Client: Which surface of the target does this nanobody cover?

Consultant: It lies across strands, helices and adjoining loops of a D-isomer specific 2-hydroxyacid dehydrogenase catalytic domain-containing protein from Pseudomonadota. CDR3 follows a strand, while CDR1, CDR2 and the framework gather around an aromatic patch. All structures and binding effects here are a prediction model's presumably reasonable guesses, not measurements.

Client: The target sequence is: MSAKERVVFLDRATFTADDLPIPRFEHNWSEYPDTEAADIVPRLFWATTAITHACPIDAETIGQLHKLTRIVVTGPAKIDVEACAARGIVLQPLATSNGSGQALVSLLEAMVEAASSGAQS

The starting nanobody is: EVQLLESGGGLVQPGGSLRLSCAASGFTVSDHYMSWVRQAPGKGPEWVSGIDADDGEIYYADSVKGRFTISRDNSKNTLYLQMNSLRAEDTAVYYCAKDQDNDNGRGMGDYRGQGTLVTVSS

Here is the predicted structure of the unmutated complex.
């Protein structure tokens, strides 16, 4: 049984690349122009992948989430690295905050592929 | 057209019970990630409970575990929240939330109804 990725971009308006390609893995993609602090948990609860530029994801937030397996950071967002490690959440910065849509999607595809390879038996 | 109608809220004393209902139309409840979210006066929203669409696994916030029970009745297309041992801090507007159908595309996140007010006060 393969799990569908549930991708949530908390502050999509920060990513101004001309094109953001559709990822090749099965997914549900939700995006918000921006996310206030109180909305982070309700918006991420069913997410398997979070994308954030500036919205923080602290230990209290991580403790309330059960499905999250990866966080991609495109900007200065403060992420609690120790909480991620304790929960097995892969934290990955995008090399530049102005990277192309292809760079972001290629990173996501690589992260999803790596997880699938580790699950093969 | 997707609609969610919450009901069952009211005034109850501490230690009391209420059962909230979320009547859904325009989609099948069992096919979707469904949640209860609450918002206390002057505070931001708090996720309370949910049912995973894929495997039916049920989750609760630590603040409500052992006191609240989420369920659904597929013949009535309705989600429920049974709330027992209610406390003053449970006072909030309770919303039913449904995931959006953004499969292999992009869109906004969850849809939720207008909410139902629960007041726990002596």

How do they meet?

Consultant: Numbering runs sequentially along each chain, without an antibody scheme. Binder Y33, S35, W47, D52 and Y59 surround target F45 and W46. Binder D52, D99 and D103 form salt bridges with target K67, R6 and K4, respectively. Binder N104 and G107 pair their backbones with the target's, at H27, W29 and E31.

Client: Each step edits the best binder so far, the parent. Is E57K with D110M a gain-of-affinity pair?

Consultant: Yes, predicted affinity improves, and both edits carry forward. In CDR3, M110 keeps the backbone hydrogen bond to target Y32 and adds contact with target R43, whose aliphatic stem may suit a flexible, nonpolar side chain. Position 57 in CDR2 has no lasting contact before or after. Only methionine adds a direct contact, but either edit could contribute.

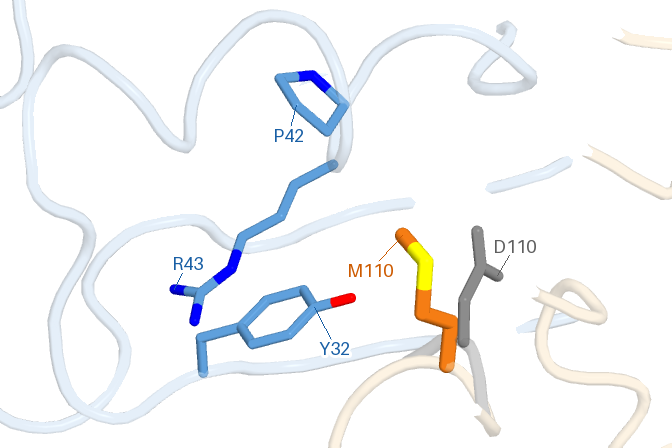
D110M beside target Y32, P42 and R43, with the old side chain gray, the new one orange and target residues blue. The close-ups each come from a single predicted structure, whose polar contacts are dashed; the discussion ignores those that don't recur across predictions.

Client: Do S35L and D52W reduce binding to the target?

Consultant: Yes, they reduce predicted binding sharply, so the parent stays. In CDR1, L35 trades serine's hydrogen bond to target W46 for nonpolar contact with target F45 and W46. In CDR2, W52 rests against target K67 but loses aspartate's salt bridge to it and its contact with target W46. Binder D55 picks up the bridge, apparently without making up for the losses.

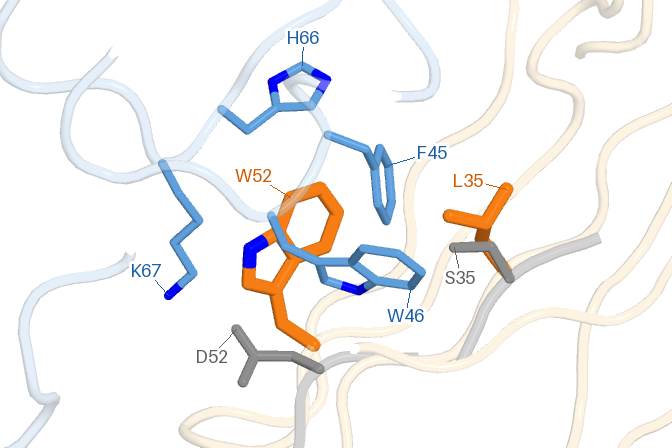
S35L and D52W with target F45, W46, H66 and K67.

Client: If the binder carried Q100A and D101H, would its binding get stronger?

Consultant: No, it would be expected to weaken instead, and neither edit is kept. The backbone hydrogen bond from CDR3 position 100 moves from target R6 to target N28, which H101 only grazes. Binder N102 also loses hydrogen bonds to target N28 and W29, suggesting that the pair unsettles this stretch of loop.

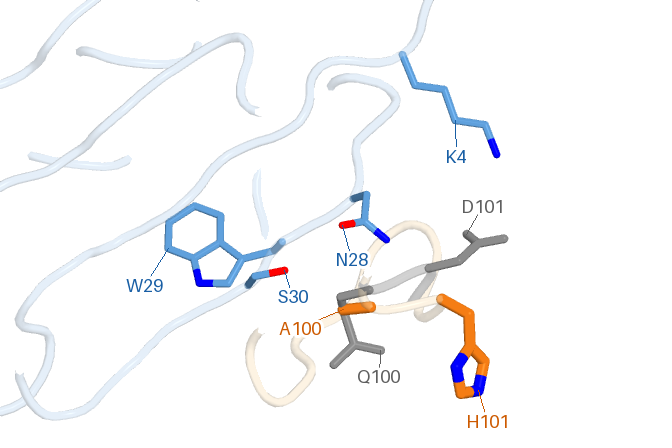
Q100A and D101H with target K4, N28, W29 and S30.

Client: Does D103S bring about stronger binding than the parent's?

Consultant: No; modelled binding about matches the parent, which stays. This CDR3 aspartate bridges to target K4 but also sits near the negative charge of target E26. Serine makes only glancing contacts and removes both the attraction and the repulsion, which may roughly cancel.

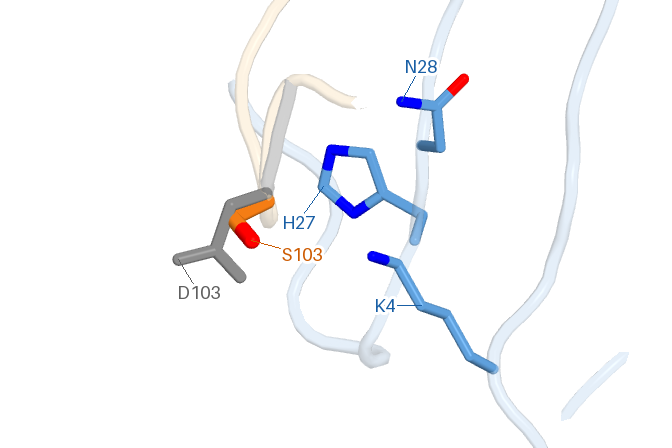
D103S with target K4, H27 and N28.

Client: Are G105Y and G107I gain-of-affinity edits?

Consultant: No, together they greatly reduce computed affinity and are dropped. In CDR3, Y105 merely brushes target W29, and I107 keeps glycine's backbone bonds to target W29 and E31. Binder N104 loses a backbone hydrogen bond to target H27, which hardly explains so large a fall. The loop may need conformations that glycine adopts most easily.

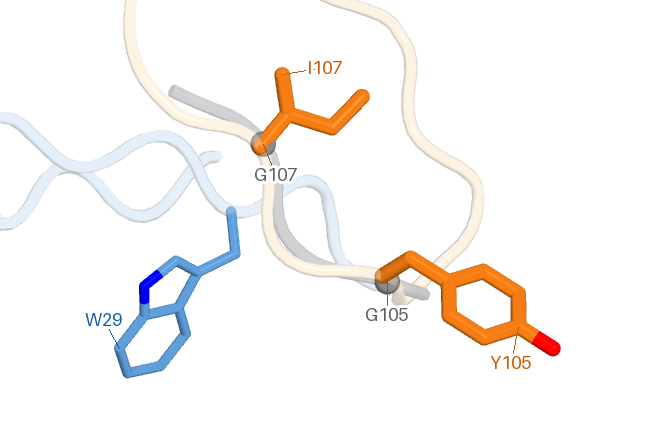
G105Y and G107I with target W29.

Client: Does S35Y combined with D52W reduce binding?

Consultant: Yes, predicted binding falls steeply, and the parent stands. The binder can no longer be placed reliably, so its new contacts are unknown. Large rings replace the small polar groups that meet target W46 and K67, making crowding and a lost salt bridge plausible causes.

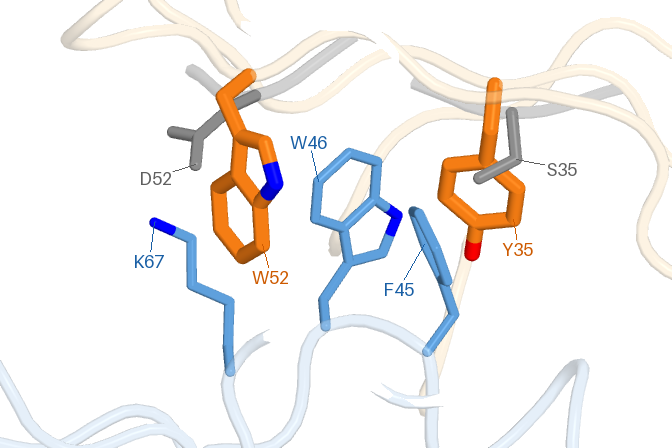
S35Y and D52W with target F45, W46 and K67.

Client: If the binder carried S35H alone, would it bind more strongly?

Consultant: No, modelled binding would weaken, so serine stays. Histidine still hydrogen-bonds to target W46, while binder N102 loses some contact with target N28. Keeping the hydrogen bond is evidently not enough. With the leucine and tyrosine variants in mind, I infer that position 35 favors a small side chain.

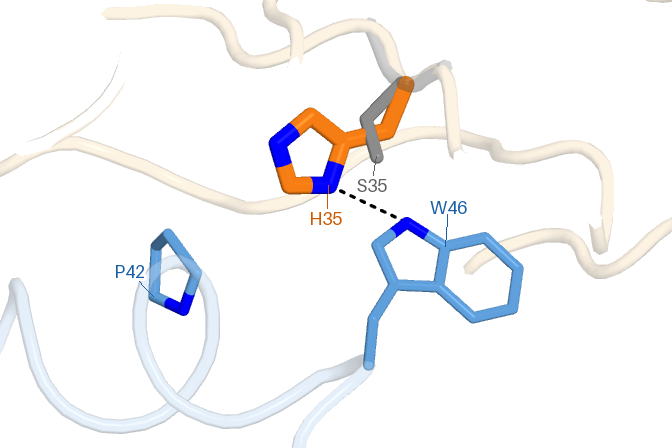
S35H with target P42 and W46.

Client: Do Y33Q and G107N give stronger binding than the parent's?

Consultant: No, binding is predicted to weaken, and both are set aside. In CDR1, Q33 still lies against target R6 and W46, and N107 retains the backbone pairing with target W29 and E31. Binder Q100 loses its backbone bond to target R6. Giving up either tyrosine's broad ring or glycine's freedom could be responsible.

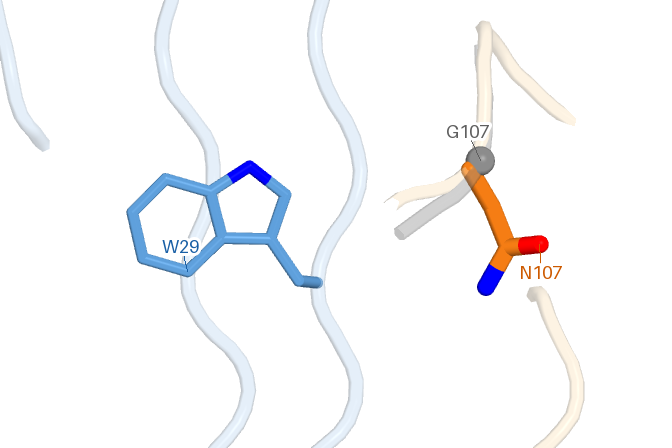
G107N with target W29.

Client: Is D103L a gain-of-affinity edit?

Consultant: Yes, computed affinity improves, making this the new parent. Leucine gives up the bridge to target K4, escapes the repulsion from target E26, and sits loosely among target M1, A3, E26, H27 and N28. Binder D101 now pairs its backbone with target M1 and binder Y33 reaches target S2, though binder N102 loses contacts. Since serine also removes the charge and gains nothing, leucine's nonpolar bulk may help settle the target's N-terminus against the binder.

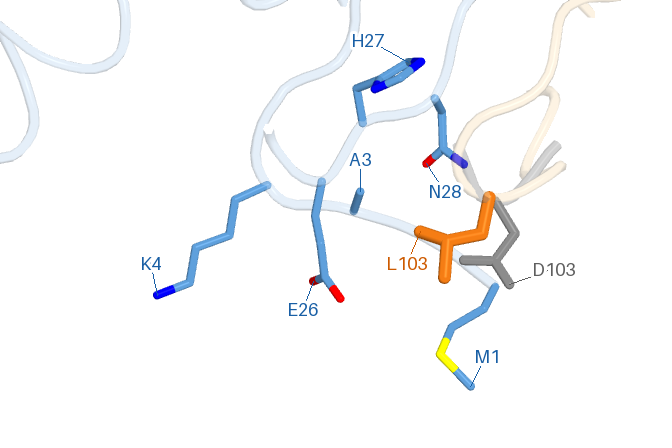
D103L with target M1, A3, K4, E26, H27 and N28.

Client: Do D52L and R106V reduce binding?

Consultant: Yes, by a wide margin in the prediction, so neither is kept. No dependable arrangement of the complex emerges. In the parent, D52 bridges to target K67, while R106 in CDR3 hydrogen-bonds to the backbone of target L20 and P21 and lies along target W29. Leucine and valine side chains cannot supply those polar bonds, so the pair probably removes anchors at separate sites.

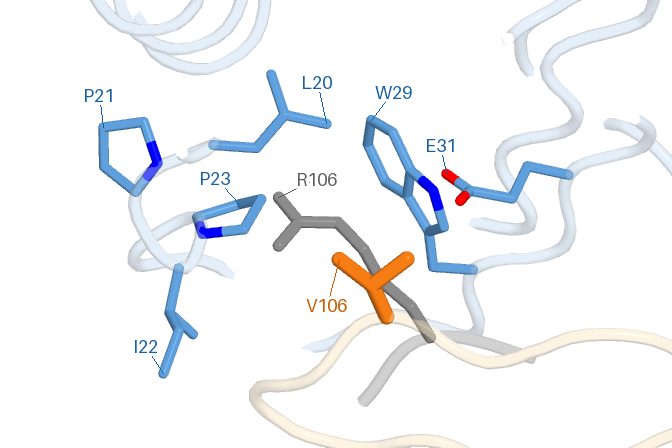
R106V with target L20, P21, I22, P23, W29 and E31.

Client: If the binder carried L103F, would its binding get stronger?

Consultant: No, it would be expected to weaken, and leucine remains. F103 presses more closely on target E26 and makes a backbone hydrogen bond to target N28. However, binder Q100 loses bonds to target R6 and W29, and binder D101 loses its pairing with target M1. The ring seems to gain local contact at its neighbors' expense.

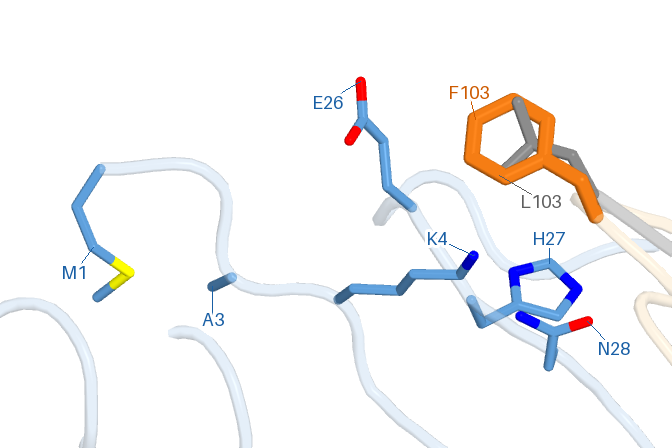
L103F with target M1, A3, K4, E26, H27 and N28.

Client: Do L103P and M110D bring about stronger binding than the parent's?

Consultant: No, modelled binding weakens greatly, and the parent is retained. P103 only skims target H27 and N28, and proline may constrain the loop unfavorably. D110 makes a backbone bond to target Y32, where this parent's methionine lightly touches target Y32, P42 and R43. Binder Y33, D99 and Q100 lose contacts with target S2, W46 and R6, respectively. The cost cannot be assigned to either edit.

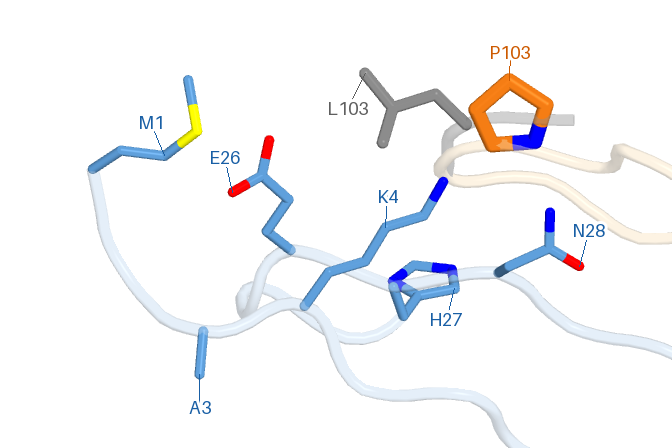
L103P with target M1, A3, K4, E26, H27 and N28.

Client: Is D101Y with M108V a gain-of-affinity pair?

Consultant: No, it cuts predicted affinity heavily and is discarded. Y101 leans on target M1 and S2 but lacks aspartate's hydrogen bonds to target M1 and N28. Further along CDR3, V108 hardly meets the target, much like methionine. New hydrogen bonds appear elsewhere, but binder D99 leaves target W46 and binder Q100 loses bonds to target R6 and W29, suggesting a poorer seat for the loop.

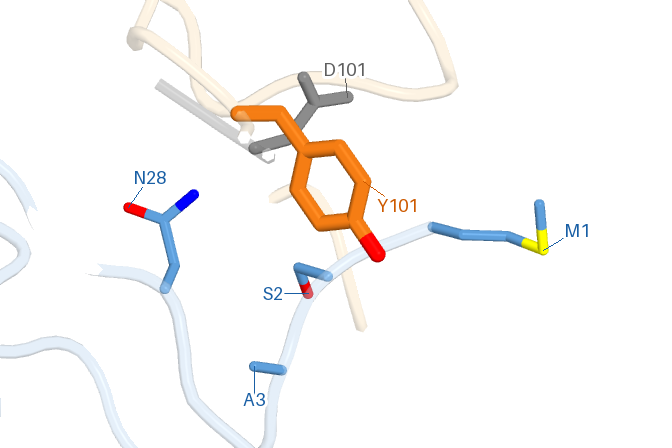
D101Y with target M1, S2, A3 and N28.

Client: Does Y33H reduce binding?

Consultant: Yes, it reduces computed binding, so tyrosine stays. Histidine keeps contact with target R6 and W46 but no longer reaches target S2, and binder D101 loses its hold on target M1. Tyrosine's greater reach may help link the aromatic patch to the target's N-terminus.

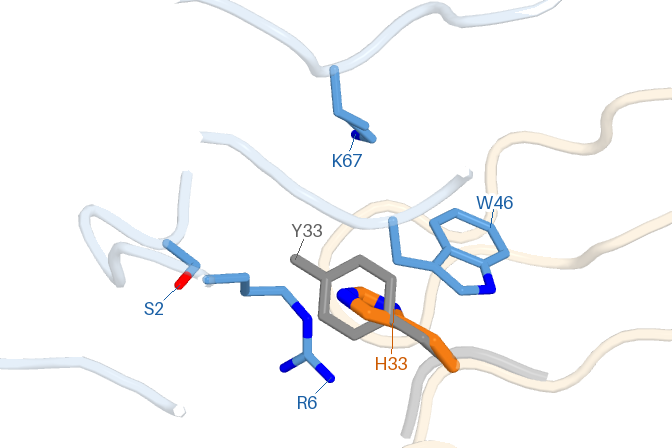
Y33H with target S2, R6, W46 and K67.

Client: If the binder carried H32S and M108K, would its binding get stronger?

Consultant: Yes, it is predicted to get stronger, and both edits enter the parent. In CDR1, S32 gives up histidine's faint contact with target S2. K108 just brushes target E31, where methionine grazes target S30, E31 and P33, and binder R106 gains contact with target I22. A positive charge near that glutamate may help, but K108 shows no salt bridge, and the contacts do not settle which edit matters.

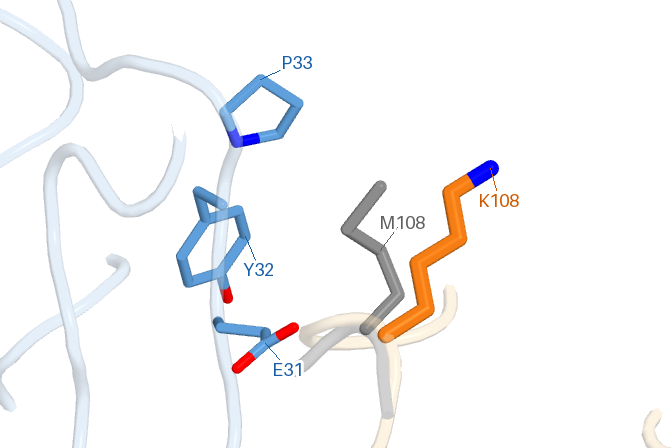
M108K with target E31, Y32 and P33.

Client: Do Y33T and R106K produce stronger binding than the parent's?

Consultant: No, predicted binding is far weaker, and the parent holds. T33 hydrogen-bonds to target R6 and touches target W46, but loses target S2. K106 lies against target W29 and E31, without arginine's salt bridge to the latter or its bonds to the backbone of target L20 and P21. New bridges from binder D52 and D54 to target R6 do not compensate. Arginine's branched hydrogen-bonding group may matter beyond its charge, though this step does not isolate it.

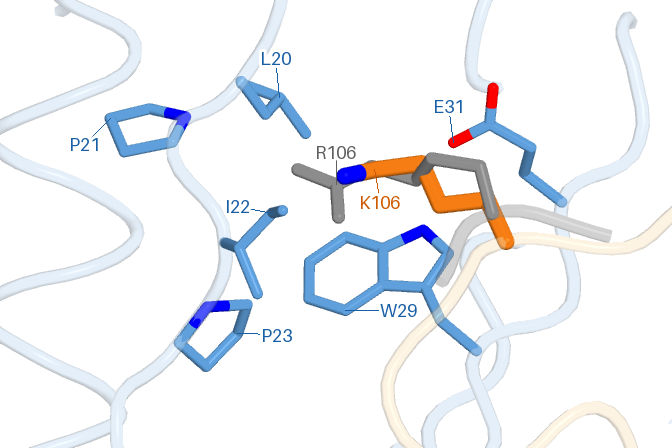
R106K with target L20, P21, I22, P23, W29 and E31.

Client: Are Y33I and G107N gain-of-affinity edits?

Consultant: No, together they lower modelled affinity greatly and are not kept. I33 touches target R6 and W46 but loses target S2. N107 keeps its backbone pairing and adds contacts with target W29 and S30. Meanwhile, binder D31, D99 and D101 lose contacts with target S2, W46 and M1, respectively. Those losses may outweigh the gains along the strand.

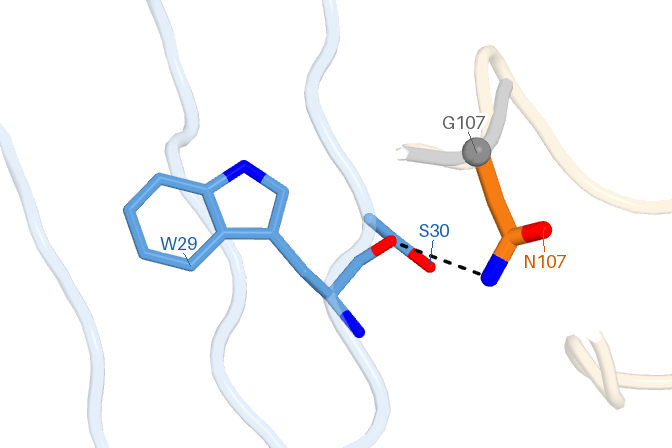
G107N with target W29 and S30.

Client: Which design comes out best overall?

Consultant: The one carrying H32S, E57K, D103L, M108K and D110M. It is predicted to bind far better than the start, with a confidently modelled interface. Its sequence is: EVQLLESGGGLVQPGGSLRLSCAASGFTVSDSYMSWVRQAPGKGPEWVSGIDADDGKIYYADSVKGRFTISRDNSKNTLYLQMNSLRAEDTAVYYCAKDQDNLNGRGKGMYRGQGTLVTVSS

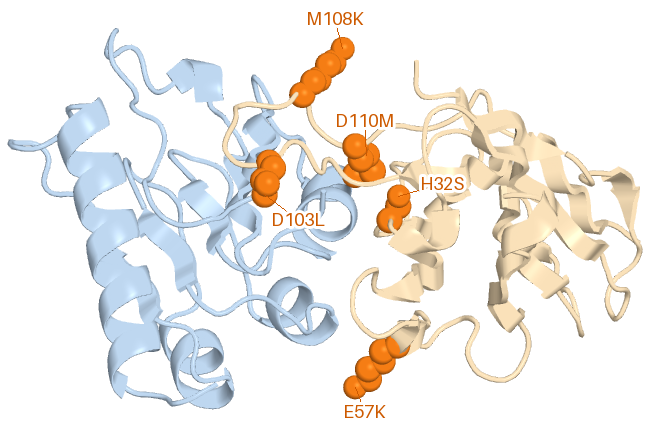
The whole final complex, with the target pale blue, the binder pale orange and side chains that differ from the start as orange spheres.

Client: What does this target want from a binder?

Consultant: Around target F45 and W46, the predictions favor binder tyrosine at 33 and a small serine at 35, each supported by a single edit. They also favor aspartate at 52 facing target K67, although it changes only alongside other edits. Binder W47 and Y59 add aromatic contact and D99 bridges to target R6, but none of these is varied.

Along CDR3, they favor aspartate at 101 against target M1, leucine at 103 over aspartate, serine or phenylalanine, arginine at 106 reaching the backbone of target L20 and P21, and glycine at 107 beside the strand. Lysine at 108 and methionine at 110 belong to favorable pairs. Of these positions, only 103 is tested alone.

The predictions argue against adding bulk at binder 35 and 52, shortening 33 or 106, and replacing the glycines at 105 and 107. They also disfavor gaining a local contact at the cost of the binder's hold on target M1, S2, R6 and W46.